# Substitutions in a minibinder against a Shewanella DUF1456 protein

The starting design was a 70-residue minibinder that lay against its target, a DUF1456 family protein from an unclassified Shewanella, mainly through its third helix.

Target sequence: MINNDKFRQIRYIFNYNNTHALKIFKKMGAAMTEAELLAFMKKEEDAGFVLLSDELLCRFLDGIIIEKRGLKEGAELPKPLTELNNNMILRKIKIALQLKDDDILAALKMADFRLSKSELGALFQKPEHKNYRNCGDQILRYTIKGLGLIHREK

Starting binder sequence: MSEAEKEFLRLFEKLQERERVTKKQQAKLYDLYKKAGGDNGENWLIDYLFWNLVMEHPAIEDSEEEEEEQ

Backbone model:
Amino acid sequence: MINNDKFRQIRYIFNYNNTHALKIFKKMGAAMTEAELLAFMKKEEDAGFVLLSDELLCRFLDGIIIEKRGLKEGAELPKPLTELNNNMILRKIKIALQLKDDDILAALKMADFRLSKSELGALFQKPEHKNYRNCGDQILRYTIKGLGLIHREK
Amino acid sequence: MSEAEKEFLRLFEKLQERERVTKKQQAKLYDLYKKAGGDNGENWLIDYLFWNLVMEHPAIEDSEEEEEEQ
């Protein structure tokens, strides 16, 4: 699963149209045209497809966090990550939606995917921790699906 | 702002200026992160900042870097 797929799925959770997505990118120092945004929305095999970088996906997620949680006047977040894995994507979604681990487990269960509390905890460990586990694309996809079901029902 | 949050931000600012972070430095920052409410969702900014630093400056083998800094 490439970042373009993740971007589309994240937009679905938050129900963000193109105008809103452009505002987030502009706020995060990555202003772009609608044509440039639409290039990210193309299928990989289509003419004019542009791969979404880790940095741009990070800017989008950080912009969602600021919008949802608020940032004090004059405060700034550090520069976005230039490399972004699924573990950090999951954590940024968790922060943006003010979730607890049990909320993520419930979202996974709603999407018919079972994950134990200890298995989820392993995804949130420091990368050097002996119990650290890479978050696979499947876990991320089902979490996003479940959050979409819960978030949109509210 | 709590004292733990103030201490976290002081140490965070120092560490983000560096190219590399030792395991001891990360552990000290992690302790402050917990005390400041980062790990239980009480302080989203501390949670965000800690994990951003962990990813940007992953802990390396400590002996060489730690010895040079001390």

Binder W44 and Y48 packed around target I65 and L77, W51 lay against target M88 and R91, and D47 formed a salt bridge with that arginine. All structures and binding outcomes here were computed, and none was measured. Each mutant was built on the baseline, the best design up to that point.

## Q16→M and A59→V

Binder Q16, in helix 1, grazed target P78, and loop residue A59 grazed target E128. The predicted effect on binding, judged against the starting design, was an improvement, and this mutant became the baseline. Both new side chains still made only glancing contact, and binder Q26 lost its hydrogen bond to E128, so the contacts did not explain the gain.

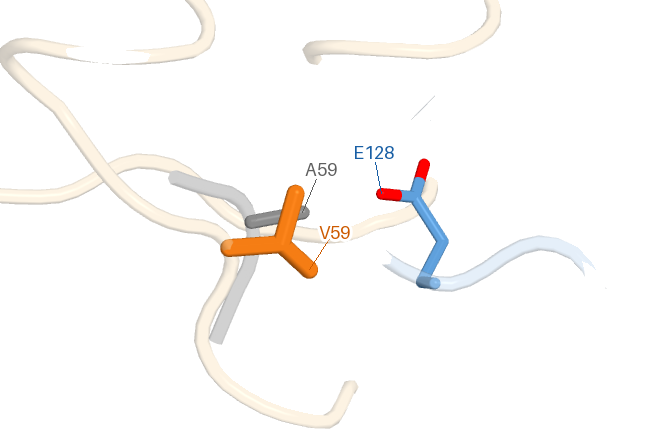
Binder A59→V beside target E128, with the old side chain in gray, the new one in orange and target residues in blue. Dashes in these pictures mark polar contacts in a single prediction; the text counts only contacts that most of the models share.

## L45→Y, D47→E and V59→A

In helix 3, binder L45 only brushed target L71 and L77, while D47 paired with target R91 and packed on I95. V59 grazed target E128. Together, the substitutions favorably shifted predicted binding, and all were carried forward.

Y45 packed on target L71, A75 and L77 and hydrogen-bonded to the E76 backbone. E47 kept the aspartate's contacts and added a salt bridge to target K94. The ring's larger surface and glutamate's longer reach may both have helped, though neither was tested alone.

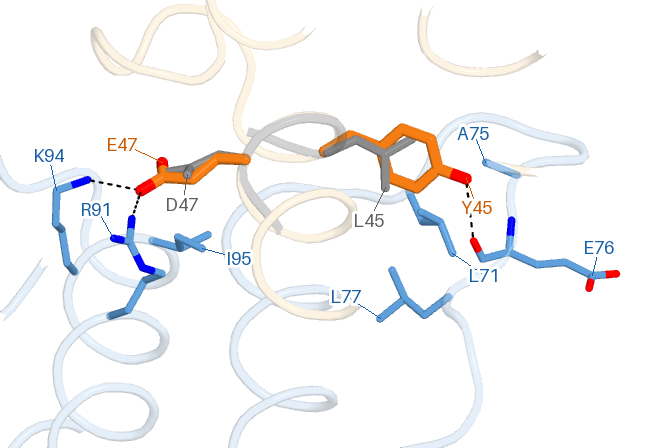
L45→Y and D47→E with target L71, A75, E76, L77, R91, K94 and I95.

## Y33→W

Binder Y33, in helix 2, had no steady target contact. The predicted verdict was strongly destabilizing for binding, and the baseline stayed. W33 made no steady contact either, leaving the loss unexplained; the bulkier ring may have disturbed the binder's own packing.

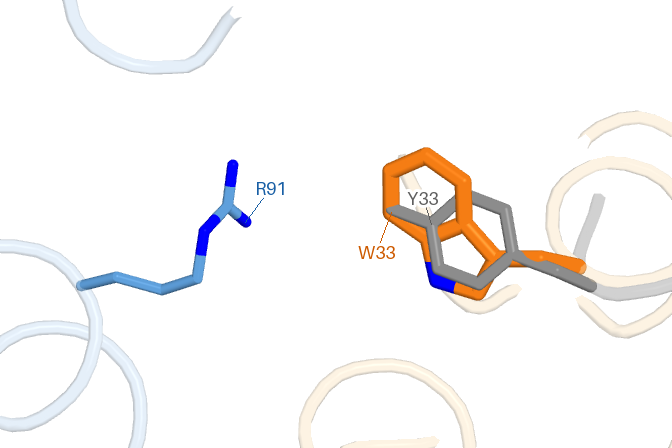
Y33→W shown with target R91.

## N52→Y

Binder N52, in helix 3, packed on target P78. The modelled effect on binding was an improvement, and the mutant became the baseline.

Y52 lay across target P78, K79 and L81 and hydrogen-bonded to the K79 backbone. Elsewhere, binder W44 and E56 gained hydrogen bonds to the backbone of target G70 and T82, and V54 packed on target K126. Tyrosine probably suited this loop by offering both a broad ring and a polar group.

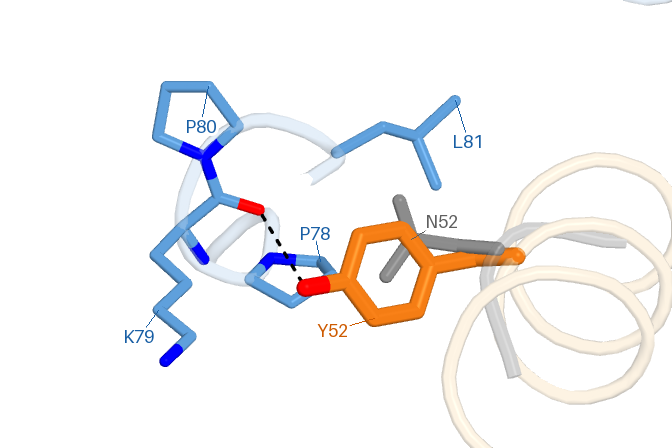
N52→Y against target P78, K79, P80 and L81.

## Y48→P, E56→Q and E61→S

Binder Y48 hydrogen-bonded to target D62 and packed on I65, L77 and P78. E56 bonded to target T82 and packed on L81, while loop residue E61 had no steady partner. The substitutions shifted predicted binding very unfavorably and were dropped. No reliable pose emerged. Proline was a plausible cause, since it removes the ring and disrupts helices, but it was not isolated.

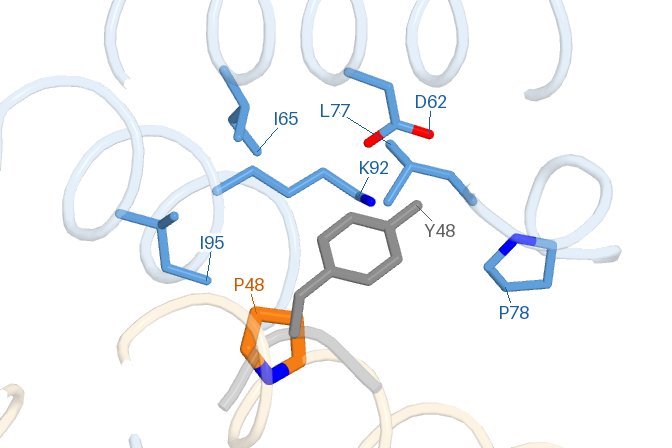
Y48→P laid onto the baseline's pose, with target D62, I65, L77 and P78.

## Y52→L and E61→A

Binder Y52 covered target P78, K79 and L81, whereas E61 had no lasting contact. This pair was predicted to be strongly destabilizing for binding and was set aside. The model could not place the binder with confidence. Leucine lacks tyrosine's ring and hydroxyl, so hydrophobicity alone may not suffice, although E61→A could have contributed.

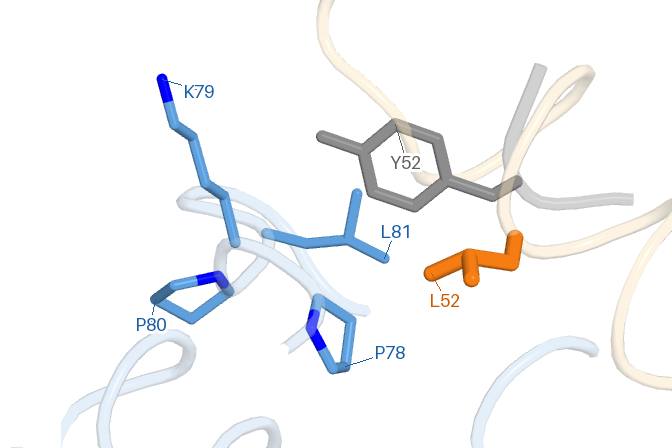
Y52→L beside target P78, K79, P80 and L81.

## E47→Q and F50→H

Binder E47 bridged target R91 and K94, and F50, on the same helix, grazed target K126. The computed effect on binding was a large reduction, so the baseline stood. The pose was uncertain. Glutamine cannot form salt bridges, and histidine is more polar than phenylalanine; either might have mattered.

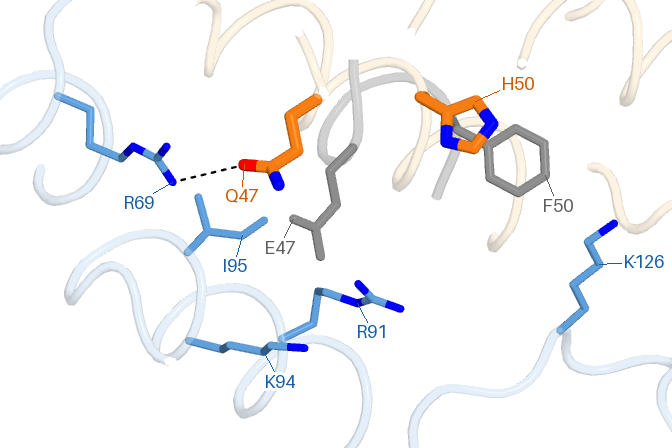
E47→Q and F50→H with target R69, R91, K94, I95 and K126.

## E47→P, W51→D and Y52→Q

Binder E47 held its salt bridges, W51 packed on target M88, R91, Q125 and K126, and Y52 covered the loop at target K79. Placed in the baseline, these substitutions sharply worsened predicted binding and were discarded. No dependable pose remained, probably because aromatic packing was stripped away while a proline entered the helix.

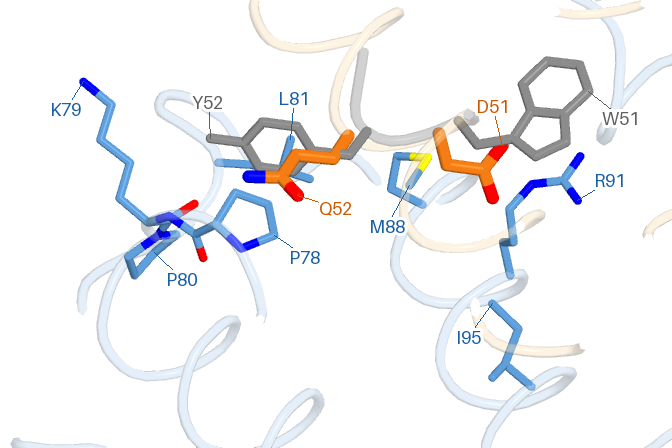
W51→D and Y52→Q laid onto the baseline's pose, with target P78, K79, L81, M88 and R91.

## Y30→E, L49→V and E61→Y

Binder L49 packed on target P78; Y30, in helix 2, and E61 had no steady target contacts. The modelled verdict was strongly destabilizing for binding, and none was kept.

E30 gained a salt bridge to target K126, V49 still touched P78, and Y61 found no partner. Binder W44 lost its bond to target G70. These changes hardly explained so large a loss, though valine's poor fit to helices may have contributed.

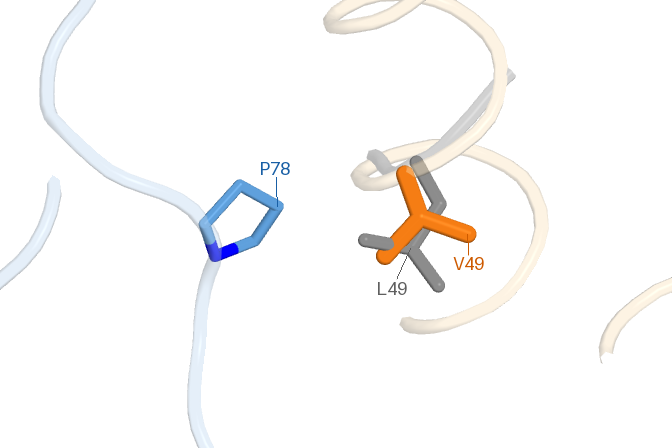
L49→V beside target P78.

## Y48→W

Binder Y48 sat among target D62, I65, L77 and P78. The predicted effect on binding was a large reduction, and tyrosine was retained.

W48 kept the D62 hydrogen bond but packed on target I66 instead of I65. Binder W44 and Y45 both lost target L77, and W44 traded its G70 hydrogen bond for simple packing. The larger ring apparently displaced its neighbors.

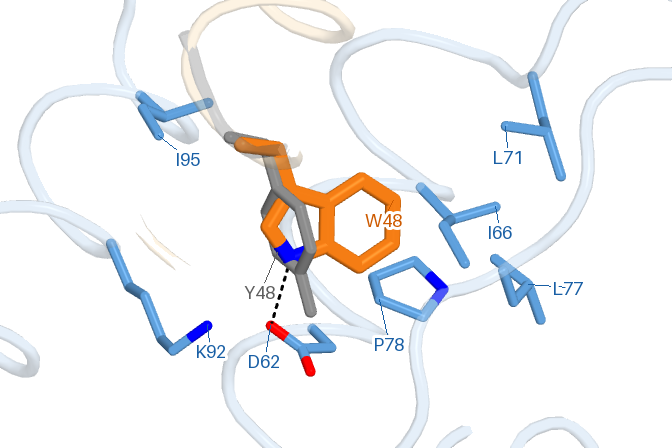
Y48→W with target D62, I66, L71, L77 and P78.

## E47→D and Y52→N

Binder E47 reached target R91, K94 and I95, and Y52 spanned target P78, K79 and L81. Restoring the starting residues shifted expected binding very unfavorably, so the baseline remained. D47 kept only R91 and N52 only P78, and binder W44 again lost its G70 bond. Both shorter side chains seemed to lack reach.

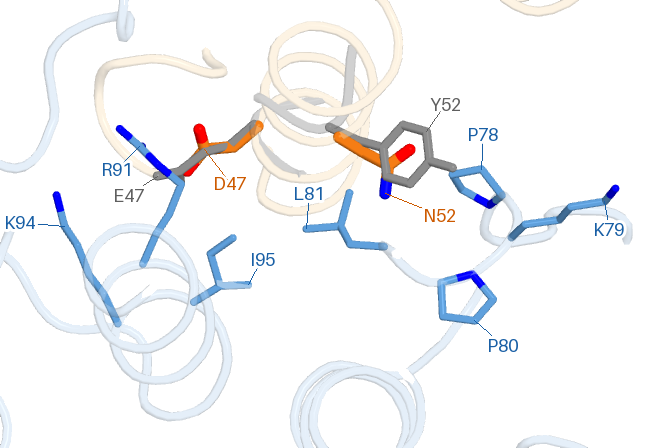
Y52→N and E47→D with target P78, K79, L81, R91, K94 and I95.

## M1→L, E56→V and E61→F

Binder E56 packed on target L81 and hydrogen-bonded to the side chain and backbone of T82. M1 and E61 had no steady contacts. The mutant was predicted to be destabilizing for binding and was not kept.

V56 only brushed L81, L1 grazed target K72, and F61 packed on target E128. Binder W44 lost its G70 bond, and V54 lost target K126. The new contacts apparently did not offset these losses.

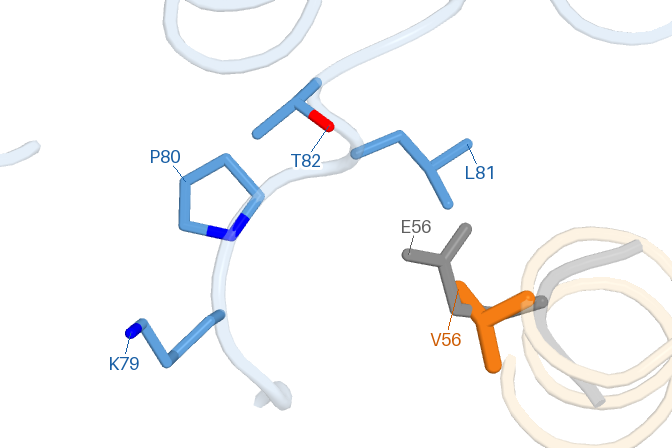
E56→V beside target K79, P80, L81 and T82.

## Y52→D

Binder Y52 packed along target P78, K79 and L81 and bonded to the K79 backbone. The computed effect on binding was a large reduction, and tyrosine stayed.

D52 scarcely reached those residues, and binder W44 and Y45 lost target L77. Aspartate formed no salt bridge with K79, suggesting that covering this loop mattered more than matching its charge.

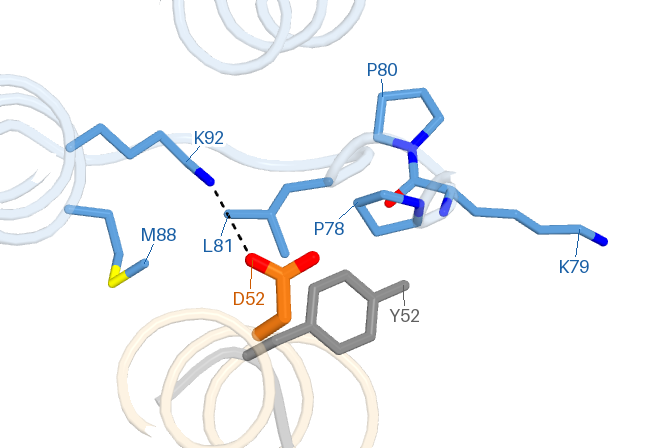
Y52→D with target P78, K79, P80 and L81.

## E56→D and A59→V

Binder E56 engaged target L81 and T82, while A59 grazed target E128. The pair left predicted binding about where it was, and the baseline was unchanged.

D56 kept L81 but lost the T82 bonds. V59 packed on E128, and binder M55 gained target L81 and L84. Either the T82 bonds were dispensable or the added packing compensated.

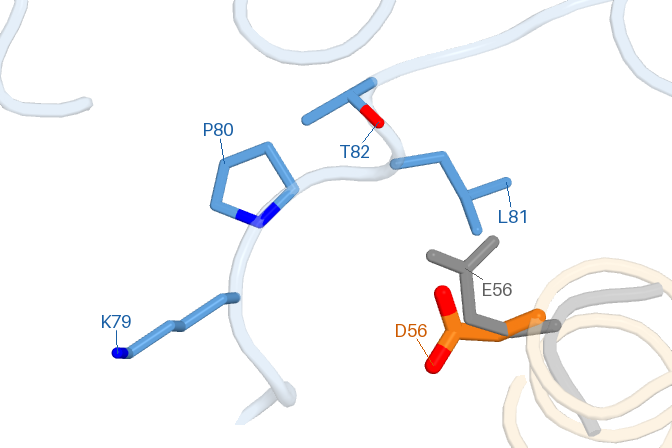
E56→D beside target K79, P80, L81 and T82.

## Y45→D and E61→R

Binder Y45 packed on target L71, A75 and L77 and bonded to the E76 backbone; E61 had no steady partner. The predicted verdict was strongly destabilizing for binding, and both were dropped. No trustworthy pose was found. A short, charged aspartate probably suited this nonpolar patch poorly, though the charge reversal at position 61 could also have mattered.

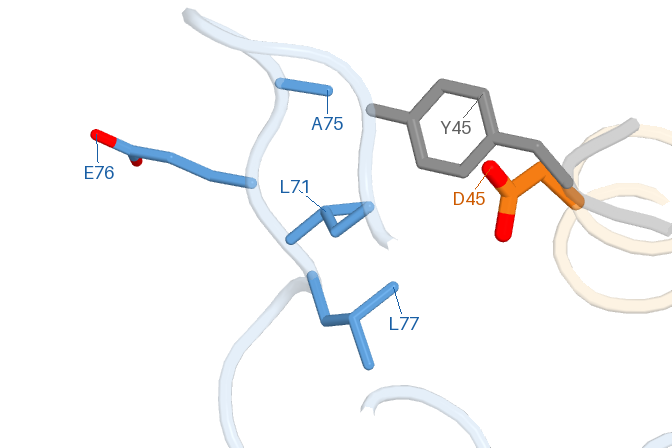
Y45→D laid onto the baseline's pose, with target L71, A75, E76 and L77.

## M55→H

Binder M55, in helix 3, packed on target M88 and P127. The modelled effect on binding was roughly neutral, and methionine was retained. H55 kept M88, exchanged P127 for target L81, and hydrogen-bonded to the target E83 backbone, apparently an even trade.

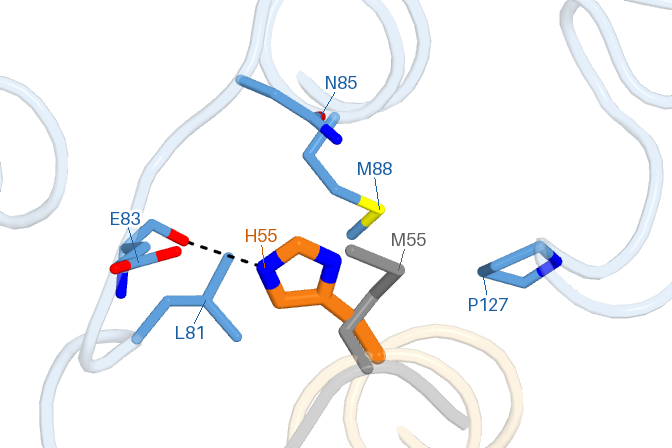
M55→H with target L81, E83, M88 and P127.

## The best design and what the target favors

The best design was the baseline established by N52→Y, which also carried Q16→M, L45→Y and D47→E. It had a confidently modelled interface and far better predicted binding than the start.

Final binder sequence: MSEAEKEFLRLFEKLMERERVTKKQQAKLYDLYKKAGGDNGENWYIEYLFWYLVMEHPAIEDSEEEEEEQ

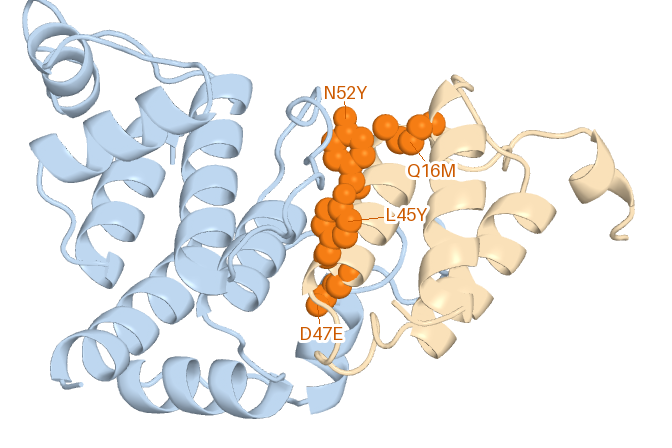
The final complex, with the target in pale blue, the binder in pale orange and side chains differing from the start as orange spheres.

The predictions favored an aromatic face on binder helix 3. Tyrosines at 45 and 52 packed along the target loop from L71 to L81 and bonded to its backbone, with the clearest evidence at 52. Position 48 preferred tyrosine to tryptophan beside target D62 and I65. W44 and W51 packed extensively, though neither was substituted alone. At 47, the favored designs carried glutamate, long enough to reach both target R91 and K94.

Position 55 tolerated histidine, and 56 tolerated aspartate alongside A59→V. The predictions argued against proline in helix 3, small or acidic replacements for the interface aromatics, and tryptophan at 33, even though that position made no steady target contact. Every mutant that replaced binder E61 also fared worse, but always with other substitutions, so its role remained unresolved.